The target is a bacterial cyclophilin-like domain-containing protein, possibly a single domain of it, and the binder is a nanobody. The effects described here have not been tested in the laboratory: structures and outcomes alike are computed predictions.

Target sequence: MIVTVNGHDLELELADNRSAQALVDLVGTEGLTLTMEDYGGFEKVGLLPQRLHADDEQITTGPGDVILYQGDKLAIYDGTNSWSFTRLGRITGVGEQELRQVLGPGDISATLRRSGTEG

Starting nanobody: QVQLVETGGGLVQPGGSLRLSCTASGFTLRGPITTWYRQAPGKQRELVAVIGGGDDRTNYTDSVRGRFTISRDNTKNMVYLQMNSLKPEDTAVYYCNVYHDDSWGQGTQVTVSS

Predicted structure:
Amino acid sequence: MIVTVNGHDLELELADNRSAQALVDLVGTEGLTLTMEDYGGFEKVGLLPQRLHADDEQITTGPGDVILYQGDKLAIYDGTNSWSFTRLGRITGVGEQELRQVLGPGDISATLRRSGTEG
Amino acid sequence: QVQLVETGGGLVQPGGSLRLSCTASGFTLRGPITTWYRQAPGKQRELVAVIGGGDDRTNYTDSVRGRFTISRDNTKNMVYLQMNSLKPEDTAVYYCNVYHDDSWGQGTQVTVSS
Repeated sequence: MIVTVNGHDLELELADNRSAQALVDLVGTEGLTLTMEDYGGFEKVGLLPQRLHADDEQITTGPGDVILYQGDKLAIYDGTNSWSFTRLGRITGVGEQELRQVLGPGDISATLRRSGTEG
Repeated sequence: QVQLVETGGGLVQPGGSLRLSCTASGFTLRGPITTWYRQAPGKQRELVAVIGGGDDRTNYTDSVRGRFTISRDNTKNMVYLQMNSLKPEDTAVYYCNVYHDDSWGQGTQVTVSS
């Protein structure tokens, strides 16, 4: 899956679980754009248009983790937090410093699309 | 369901210092992000400082950067806010909170007046 933020395409490697599959289904062939709020420089969080299946467990996040919070919020992490989350995947192919620069300060708009749509 | 208690507020002169403390009952502050907020009369509650869960990375709102320091002592299960070079505009009730929790303590009043 591709996540576009501030003009940069980031690869999201999805977890192998029902919740990640539900995200793929929600994104569809049309894509999904979310407004995401900055939380203290540690995460960007956005409300999904519908609730997804969640299997919450205690997770310690790191930069690049993508999680589902309370079934209806998607968060991209740029820091460490220990809380009850469902894992959706991990942003790959960039280092921590580059990810922080791409996400930047403040709120963002993120566009999710399936990575096979080029063909 | 998380109970947090803020202490250390008081009346100080401009340029003075205070150290606020945040303690939790029945809950550890080691893992989650912990945040100090403040609320002045008639204003919205605003983020002041944040400390990351376990990595001790910190961030601050611009108006306090360089003057305030957030820290955590895991052996005492405490988070602190050291406030230096206090100004009248820092007058507010100060609250600590953990990641998006809806439960708020009573806060601790900080008053900076000449």

The site consists of the target's strand residues Y39, F42, E43, Y69, Y77, S82, W83 and F85, loop residues G40, G41 and D78 through N81, and R100 on a helix. Numbering runs sequentially along each chain and follows no antibody scheme. Each design is made from, and compared with, the best so far, called the incumbent.

Problem: What is the expected binding outcome of I to F at position 33 with T to D at position 35, both in CDR1?

Solution: Probably much diminished binding. Binder F33 keeps isoleucine's contacts with target Y39, F42 and N81 and adds Y77 and T80, while D35, like threonine, hydrogen-bonds to Y39. These contacts do not explain the drop. Crowding or a partly buried charge may, but neither substitution is isolated. Both are dropped.

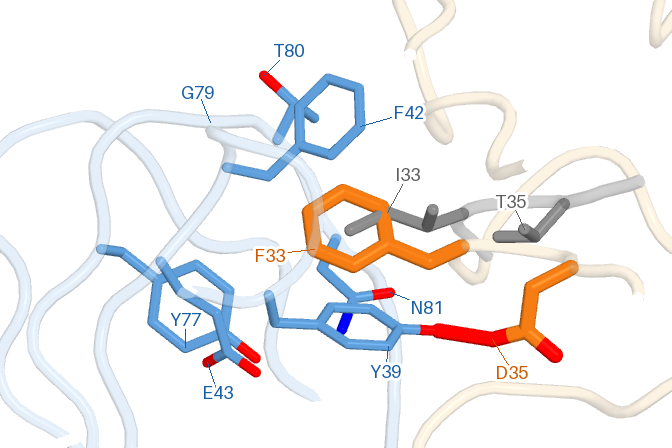
I to F at 33 and T to D at 35 near target Y39, F42 and N81, with old side chains gray, new ones orange and target residues blue. The close-ups each come from a single predicted structure, whose polar contacts are dashed; a bond that most other predictions lack is treated as absent in the text.

Problem: How does V to T at position 50, in CDR2, rate as a modification?

Solution: Neutral for binding, most likely. Threonine is about the size of valine and lies against the same target residues, G40 and F42. Binder N59 also settles against G40. The added hydroxyl seems tolerated without helping, so the incumbent stays.

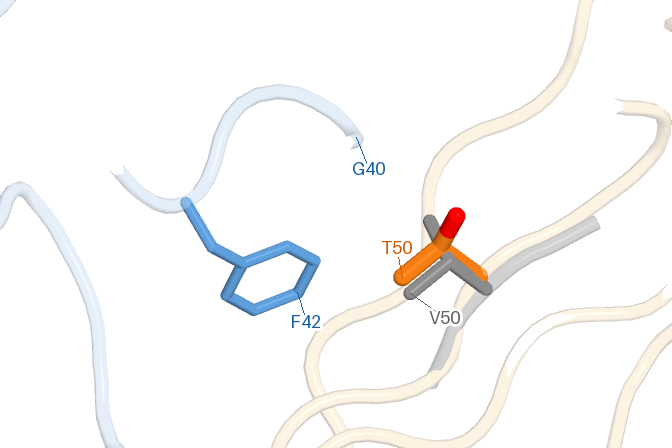
V to T at 50, with target G40 and F42.

Problem: What is the net effect of G to A at position 31, in CDR1?

Solution: A predicted net loss in binding. The backbone hydrogen bond to target S82 survives, so the contacts offer no explanation. The loop may need a backbone shape that glycine adopts most easily. Glycine stays.

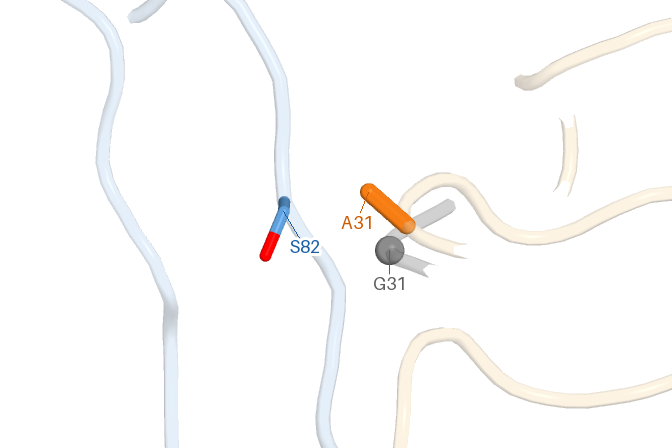
G to A at 31, with target S82.

Problem: Is F to I at position 27, in CDR1, worth making?

Solution: Probably, yes; a gain in binding is predicted. Both side chains rest against target W83. The compact, branched isoleucine may fit the indole ring more comfortably than phenylalanine does. This design becomes the incumbent.

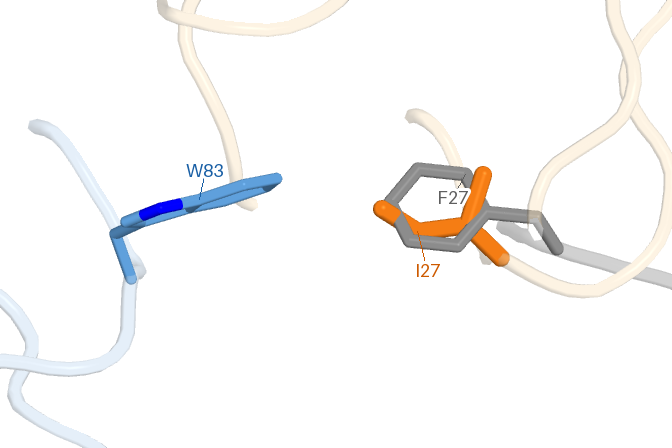
F to I at 27, with target W83.

Problem: What binding outcome is expected from G to N at position 31?

Solution: Probably a steep decline. Binder N31 loses the backbone hydrogen bond and only grazes target S82. Nearby, binder I27 leaves target W83, while binder L29 moves against W83 and Q58. The loop appears to rearrange, which, together with the alanine result, suggests that it needs glycine here. The incumbent stands.

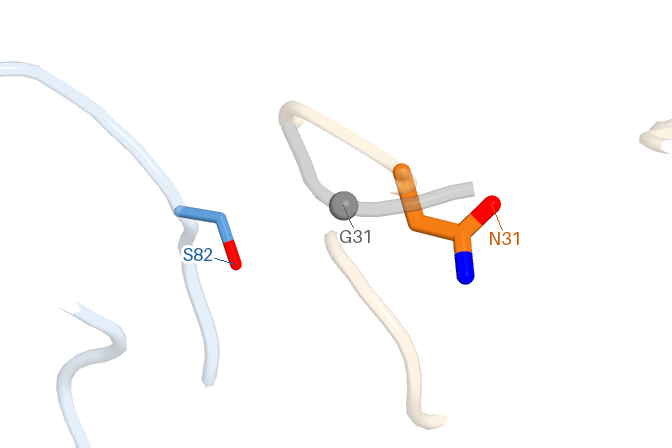
G to N at 31, with target S82.

Problem: How does V to L at position 50, with D to T at position 101 in CDR3, rate?

Solution: Beneficial to binding, most likely. Leucine keeps target G40 and F42 and reaches Y39, which the binder's framework L47 now also meets. Binder T101 rests on target W83, which aspartate only brushed. Fuller nonpolar cover of these aromatic rings plausibly helps, though the credit cannot be divided. Both substitutions enter the incumbent.

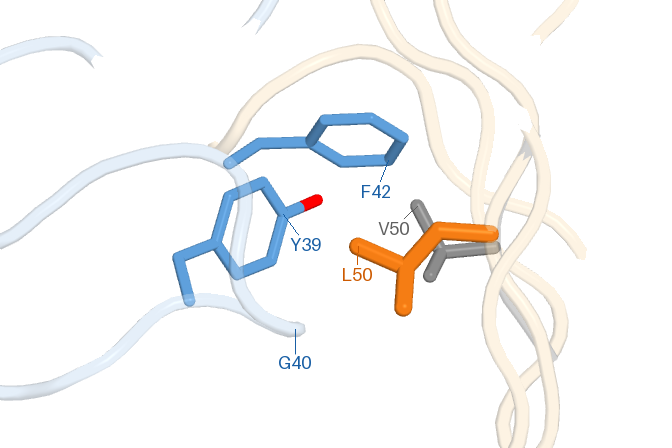
V to L at 50, with target Y39, G40 and F42.

Problem: What is the net effect of I to F at position 51 with R to M at position 57, both in CDR2?

Solution: A net loss in predicted binding. Binder residue 51 hardly meets target F42 in either form. Methionine keeps arginine's contact with F42 but gives up its hydrogen bonds to the target backbone at G41 and D78. That may outweigh relief from the like charge of target R100, although F51 could also contribute. Neither is kept.

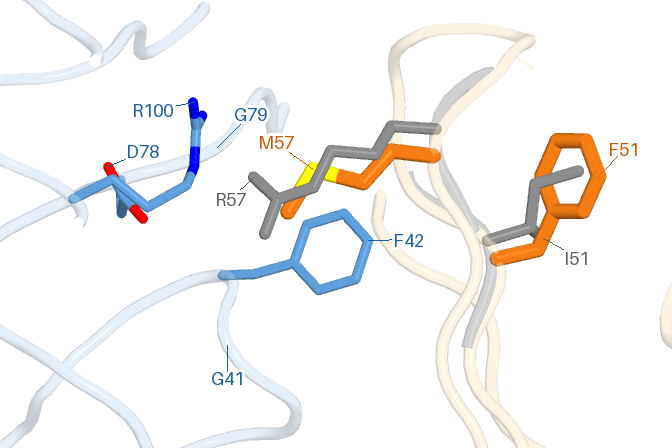
R to M at 57 and I to F at 51, with target G41, F42, D78 and R100.

Problem: Is D to M at position 55, in CDR2, worthwhile?

Solution: Probably, yes; binding is predicted to rise. Binder D55 touches target T80 in the starting design but has no steady contact in the incumbent, and methionine has none either. Instead, neighboring binder D56 now lies against target F42 and T80 and hydrogen-bonds to the T80 backbone. The benefit seems indirect, perhaps because removing an adjacent negative charge lets the loop resettle. M55 is carried forward.

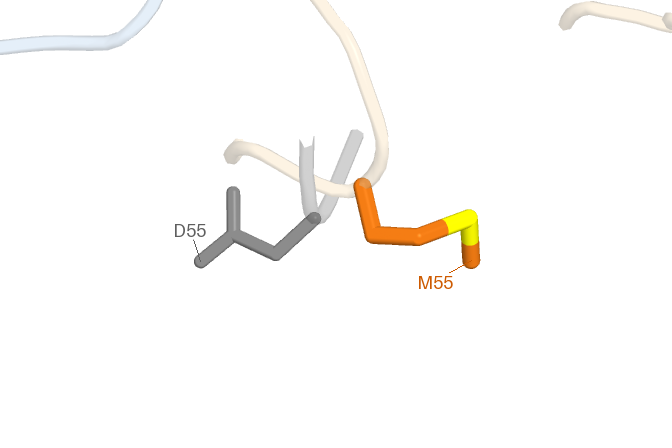
D to M at 55, with no target residue near enough to be drawn.

Problem: What is the expected binding outcome of G to R at position 52, in CDR2, with H to Y at position 100, in CDR3?

Solution: Probably greatly diminished binding, and the complex cannot be modelled reliably. In the incumbent, G52 skims target F42 and T80, while binder H100 touches target Y39 and hydrogen-bonds to E43. Arginine may not fit, or tyrosine may spoil that bond; this design cannot separate the two. Both are discarded.

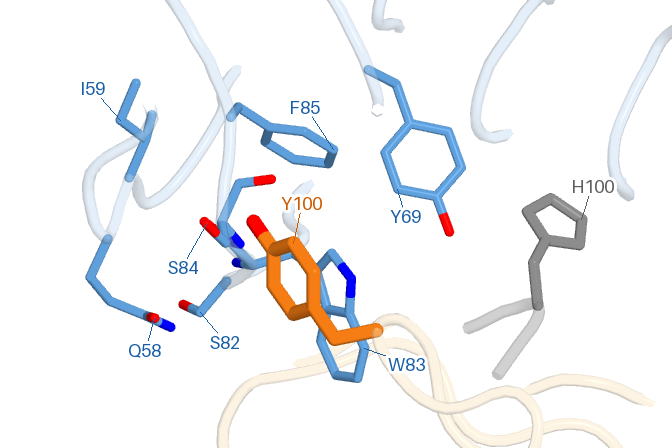
H to Y at 100, laid onto the earlier design's pose, with target Y69, W83 and F85.

Problem: How does R to L at position 57 rate?

Solution: Very harmful to binding, most likely, with no dependable placement on the target. Leucine cannot reproduce arginine's hydrogen bonds to the backbone of target G41 and D78. Methionine lacks them too but is longer and more flexible, which may explain why that design suffers less. R57 stays.

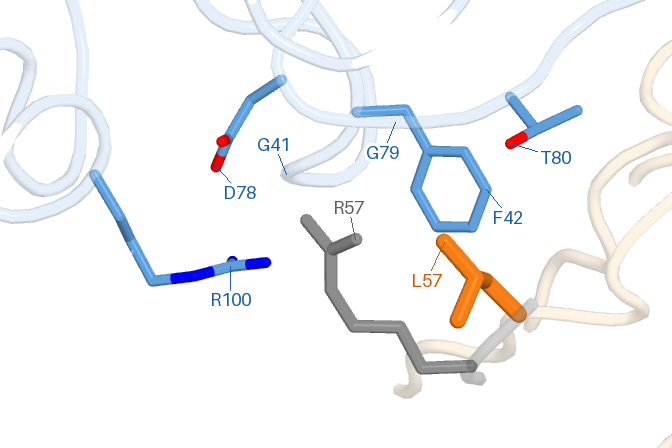
R to L at 57, with target G41, F42, D78 and R100.

Problem: What is the net effect of I to L at position 33?

Solution: A large predicted loss in binding, and the binder's position becomes uncertain. Binder I33 nestles among target Y39, F42 and N81, with its backbone hydrogen-bonded to N81. Leucine has the same size but branches farther out, so shape seems to matter here, in keeping with the design containing F33. I33 stays.

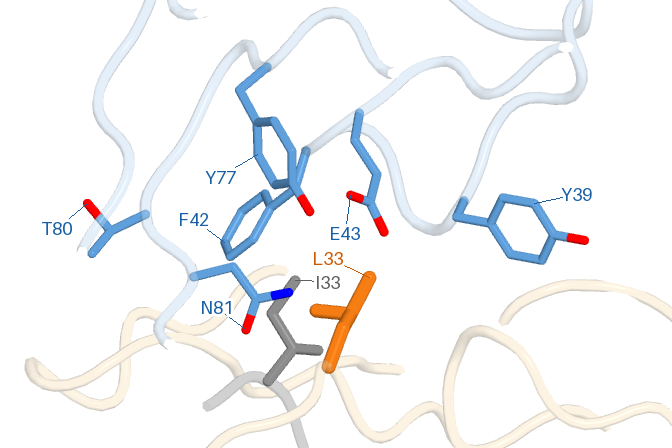
I to L at 33, with target Y39, F42 and N81.

Problem: Is Y to A at position 99, in CDR3, worth making?

Solution: Probably not; binding is predicted to fall sharply, and no trustworthy complex emerges. Binder Y99 sits among target Y39, E43, Y69, N81, W83 and F85 and hydrogen-bonds to E43 and Y77. Alanine removes both ring and hydroxyl, presumably leaving this pocket empty. Y99 is retained.

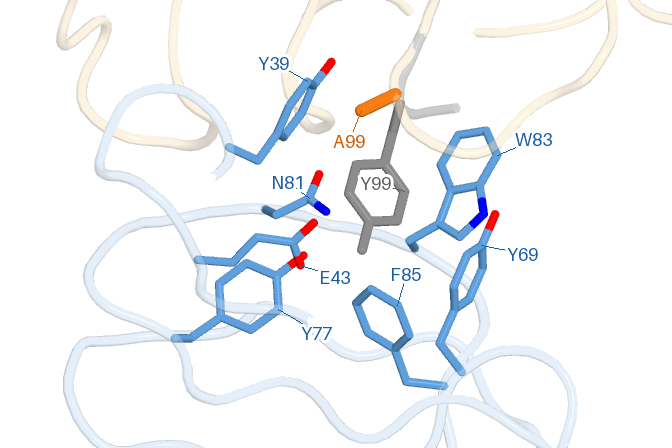
Y to A at 99, laid onto the earlier design's pose, with target Y39, E43, Y77 and W83.

Problem: What binding outcome is expected from G to V at position 52?

Solution: Probably much weaker binding, with the docking left in doubt. Glycine's contact with target F42 and T80 is faint, but faint contact need not mean spare room. This result and the design containing R52 both suggest that a side chain crowds the site or distorts CDR2. The incumbent is unchanged.

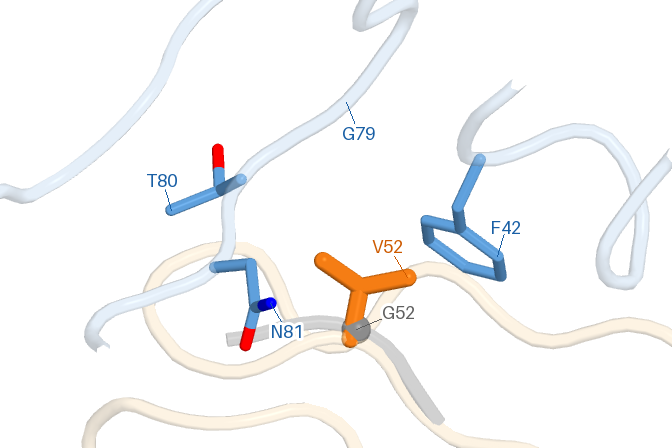
G to V at 52, laid onto the earlier design's pose, with target F42, T80 and N81.

Problem: How does L to E at position 50 with R to N at position 57 rate?

Solution: Severely harmful to binding, most likely, and no reliable arrangement is found. Glutamate brings a charge to where leucine covers target Y39, G40 and F42. Asparagine is polar but probably too short to reach arginine's backbone partners, G41 and D78. Either could account for the loss, and neither is kept.

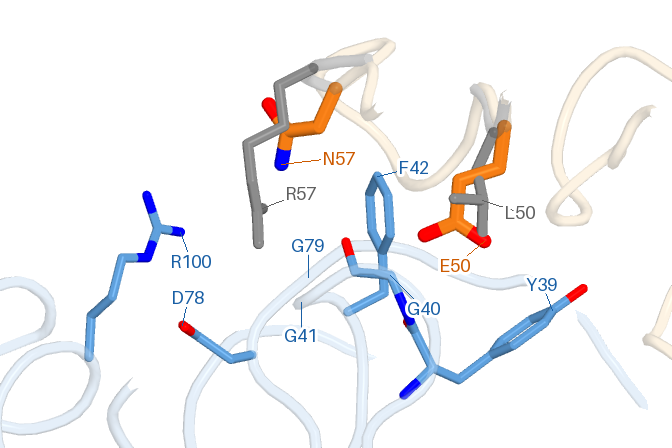
R to N at 57 and L to E at 50, laid onto the earlier design's pose, with target Y39, F42 and D78.

Problem: What is the net effect of G to D at position 53, in CDR2?

Solution: A net loss in binding is predicted. Aspartate keeps the backbone hydrogen bond to target T80, adds one to S82, and lies against T60, T80 and N81. However, binder D56 loses its hold on target F42 and T80. The new contacts apparently fail to repay that cost, so G53 stays.

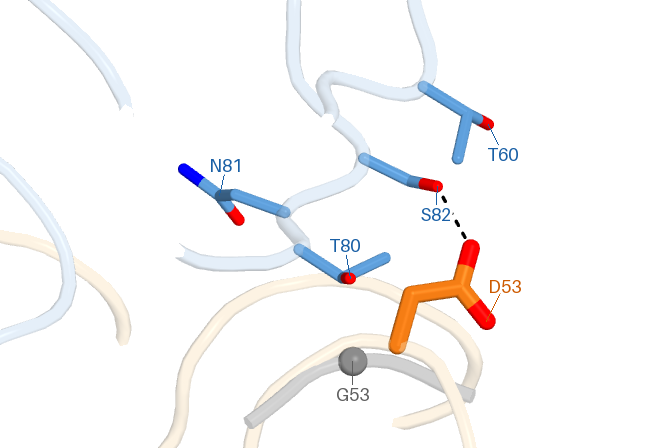
G to D at 53, with target T60, T80, N81 and S82.

Problem: Is V to W at position 98 with Y to F at position 99, both in CDR3, worthwhile?

Solution: Probably not; a steep fall in binding is predicted, with no credible binding geometry. Tryptophan adds much bulk where valine meets target W83. Phenylalanine keeps the ring but lacks the hydroxyl that bonds to target E43 and Y77. Both are plausible causes, and both are discarded.

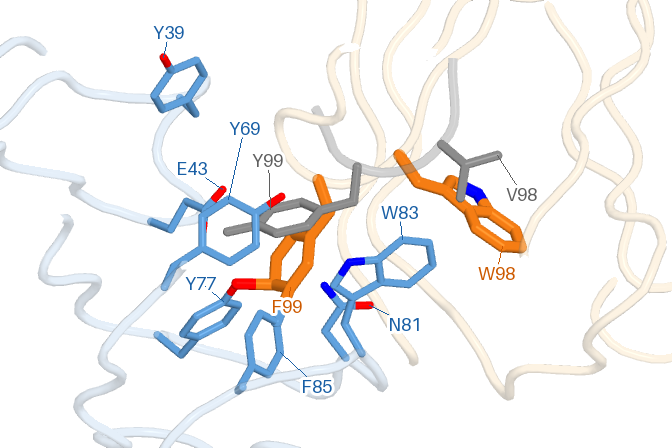
Y to F at 99 and V to W at 98, with target E43, Y77 and W83.

Problem: What is the expected binding outcome of I to T at position 27?

Solution: Probably diminished binding. Threonine is branched like isoleucine but smaller and more polar, and it scarcely reaches target W83. Taken with phenylalanine, this suggests that a medium-sized hydrophobic side chain fits best. I27 remains.

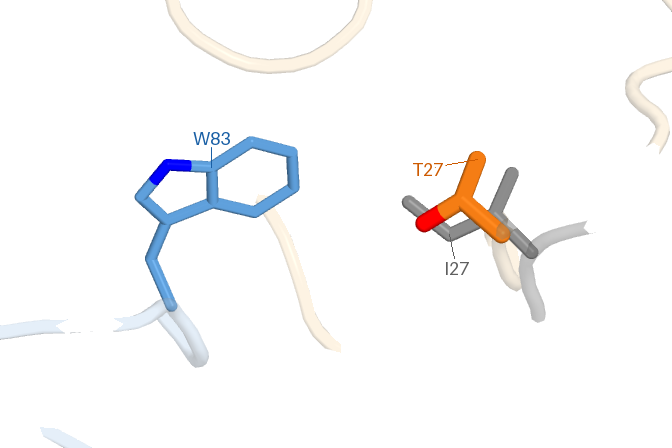
I to T at 27, with target W83.

The best design overall carries F to I at position 27, V to L at position 50, D to M at position 55 and D to T at position 101. It is predicted to bind far better than the starting nanobody, and its interface is modelled with confidence.

Final nanobody: QVQLVETGGGLVQPGGSLRLSCTASGITLRGPITTWYRQAPGKQRELVALIGGGMDRTNYTDSVRGRFTISRDNTKNMVYLQMNSLKPEDTAVYYCNVYHTDSWGQGTQVTVSS

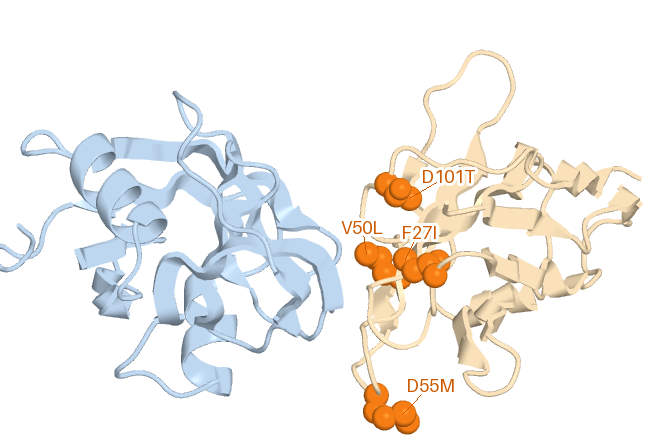
The final complex, with the target pale blue, the binder pale orange and the side chains that differ from the start as orange spheres.

Against this target, the predictions favor closely fitted cover of the aromatic residues. Binder Y99 fills the pocket and bonds to target E43 and Y77, with binder H100 also bonding to E43. Target Y39 and F42 suit isoleucine at binder position 33 and probably leucine at 50. Target W83 suits isoleucine at 27, supported by binder P32, V98 and T101.

Along the target's loops, the predictions favor hydrogen bonds to the backbone: from binder R57 to G41 and D78, despite the target's nearby R100, and from binder D56 to T80, which methionine at 55 appears to encourage. They also favor glycine at binder positions 31, 52 and 53. The changes to avoid are adding side chains at those glycines, reshaping I33, replacing R57, shrinking Y99, and gaining new contacts at the expense of established ones.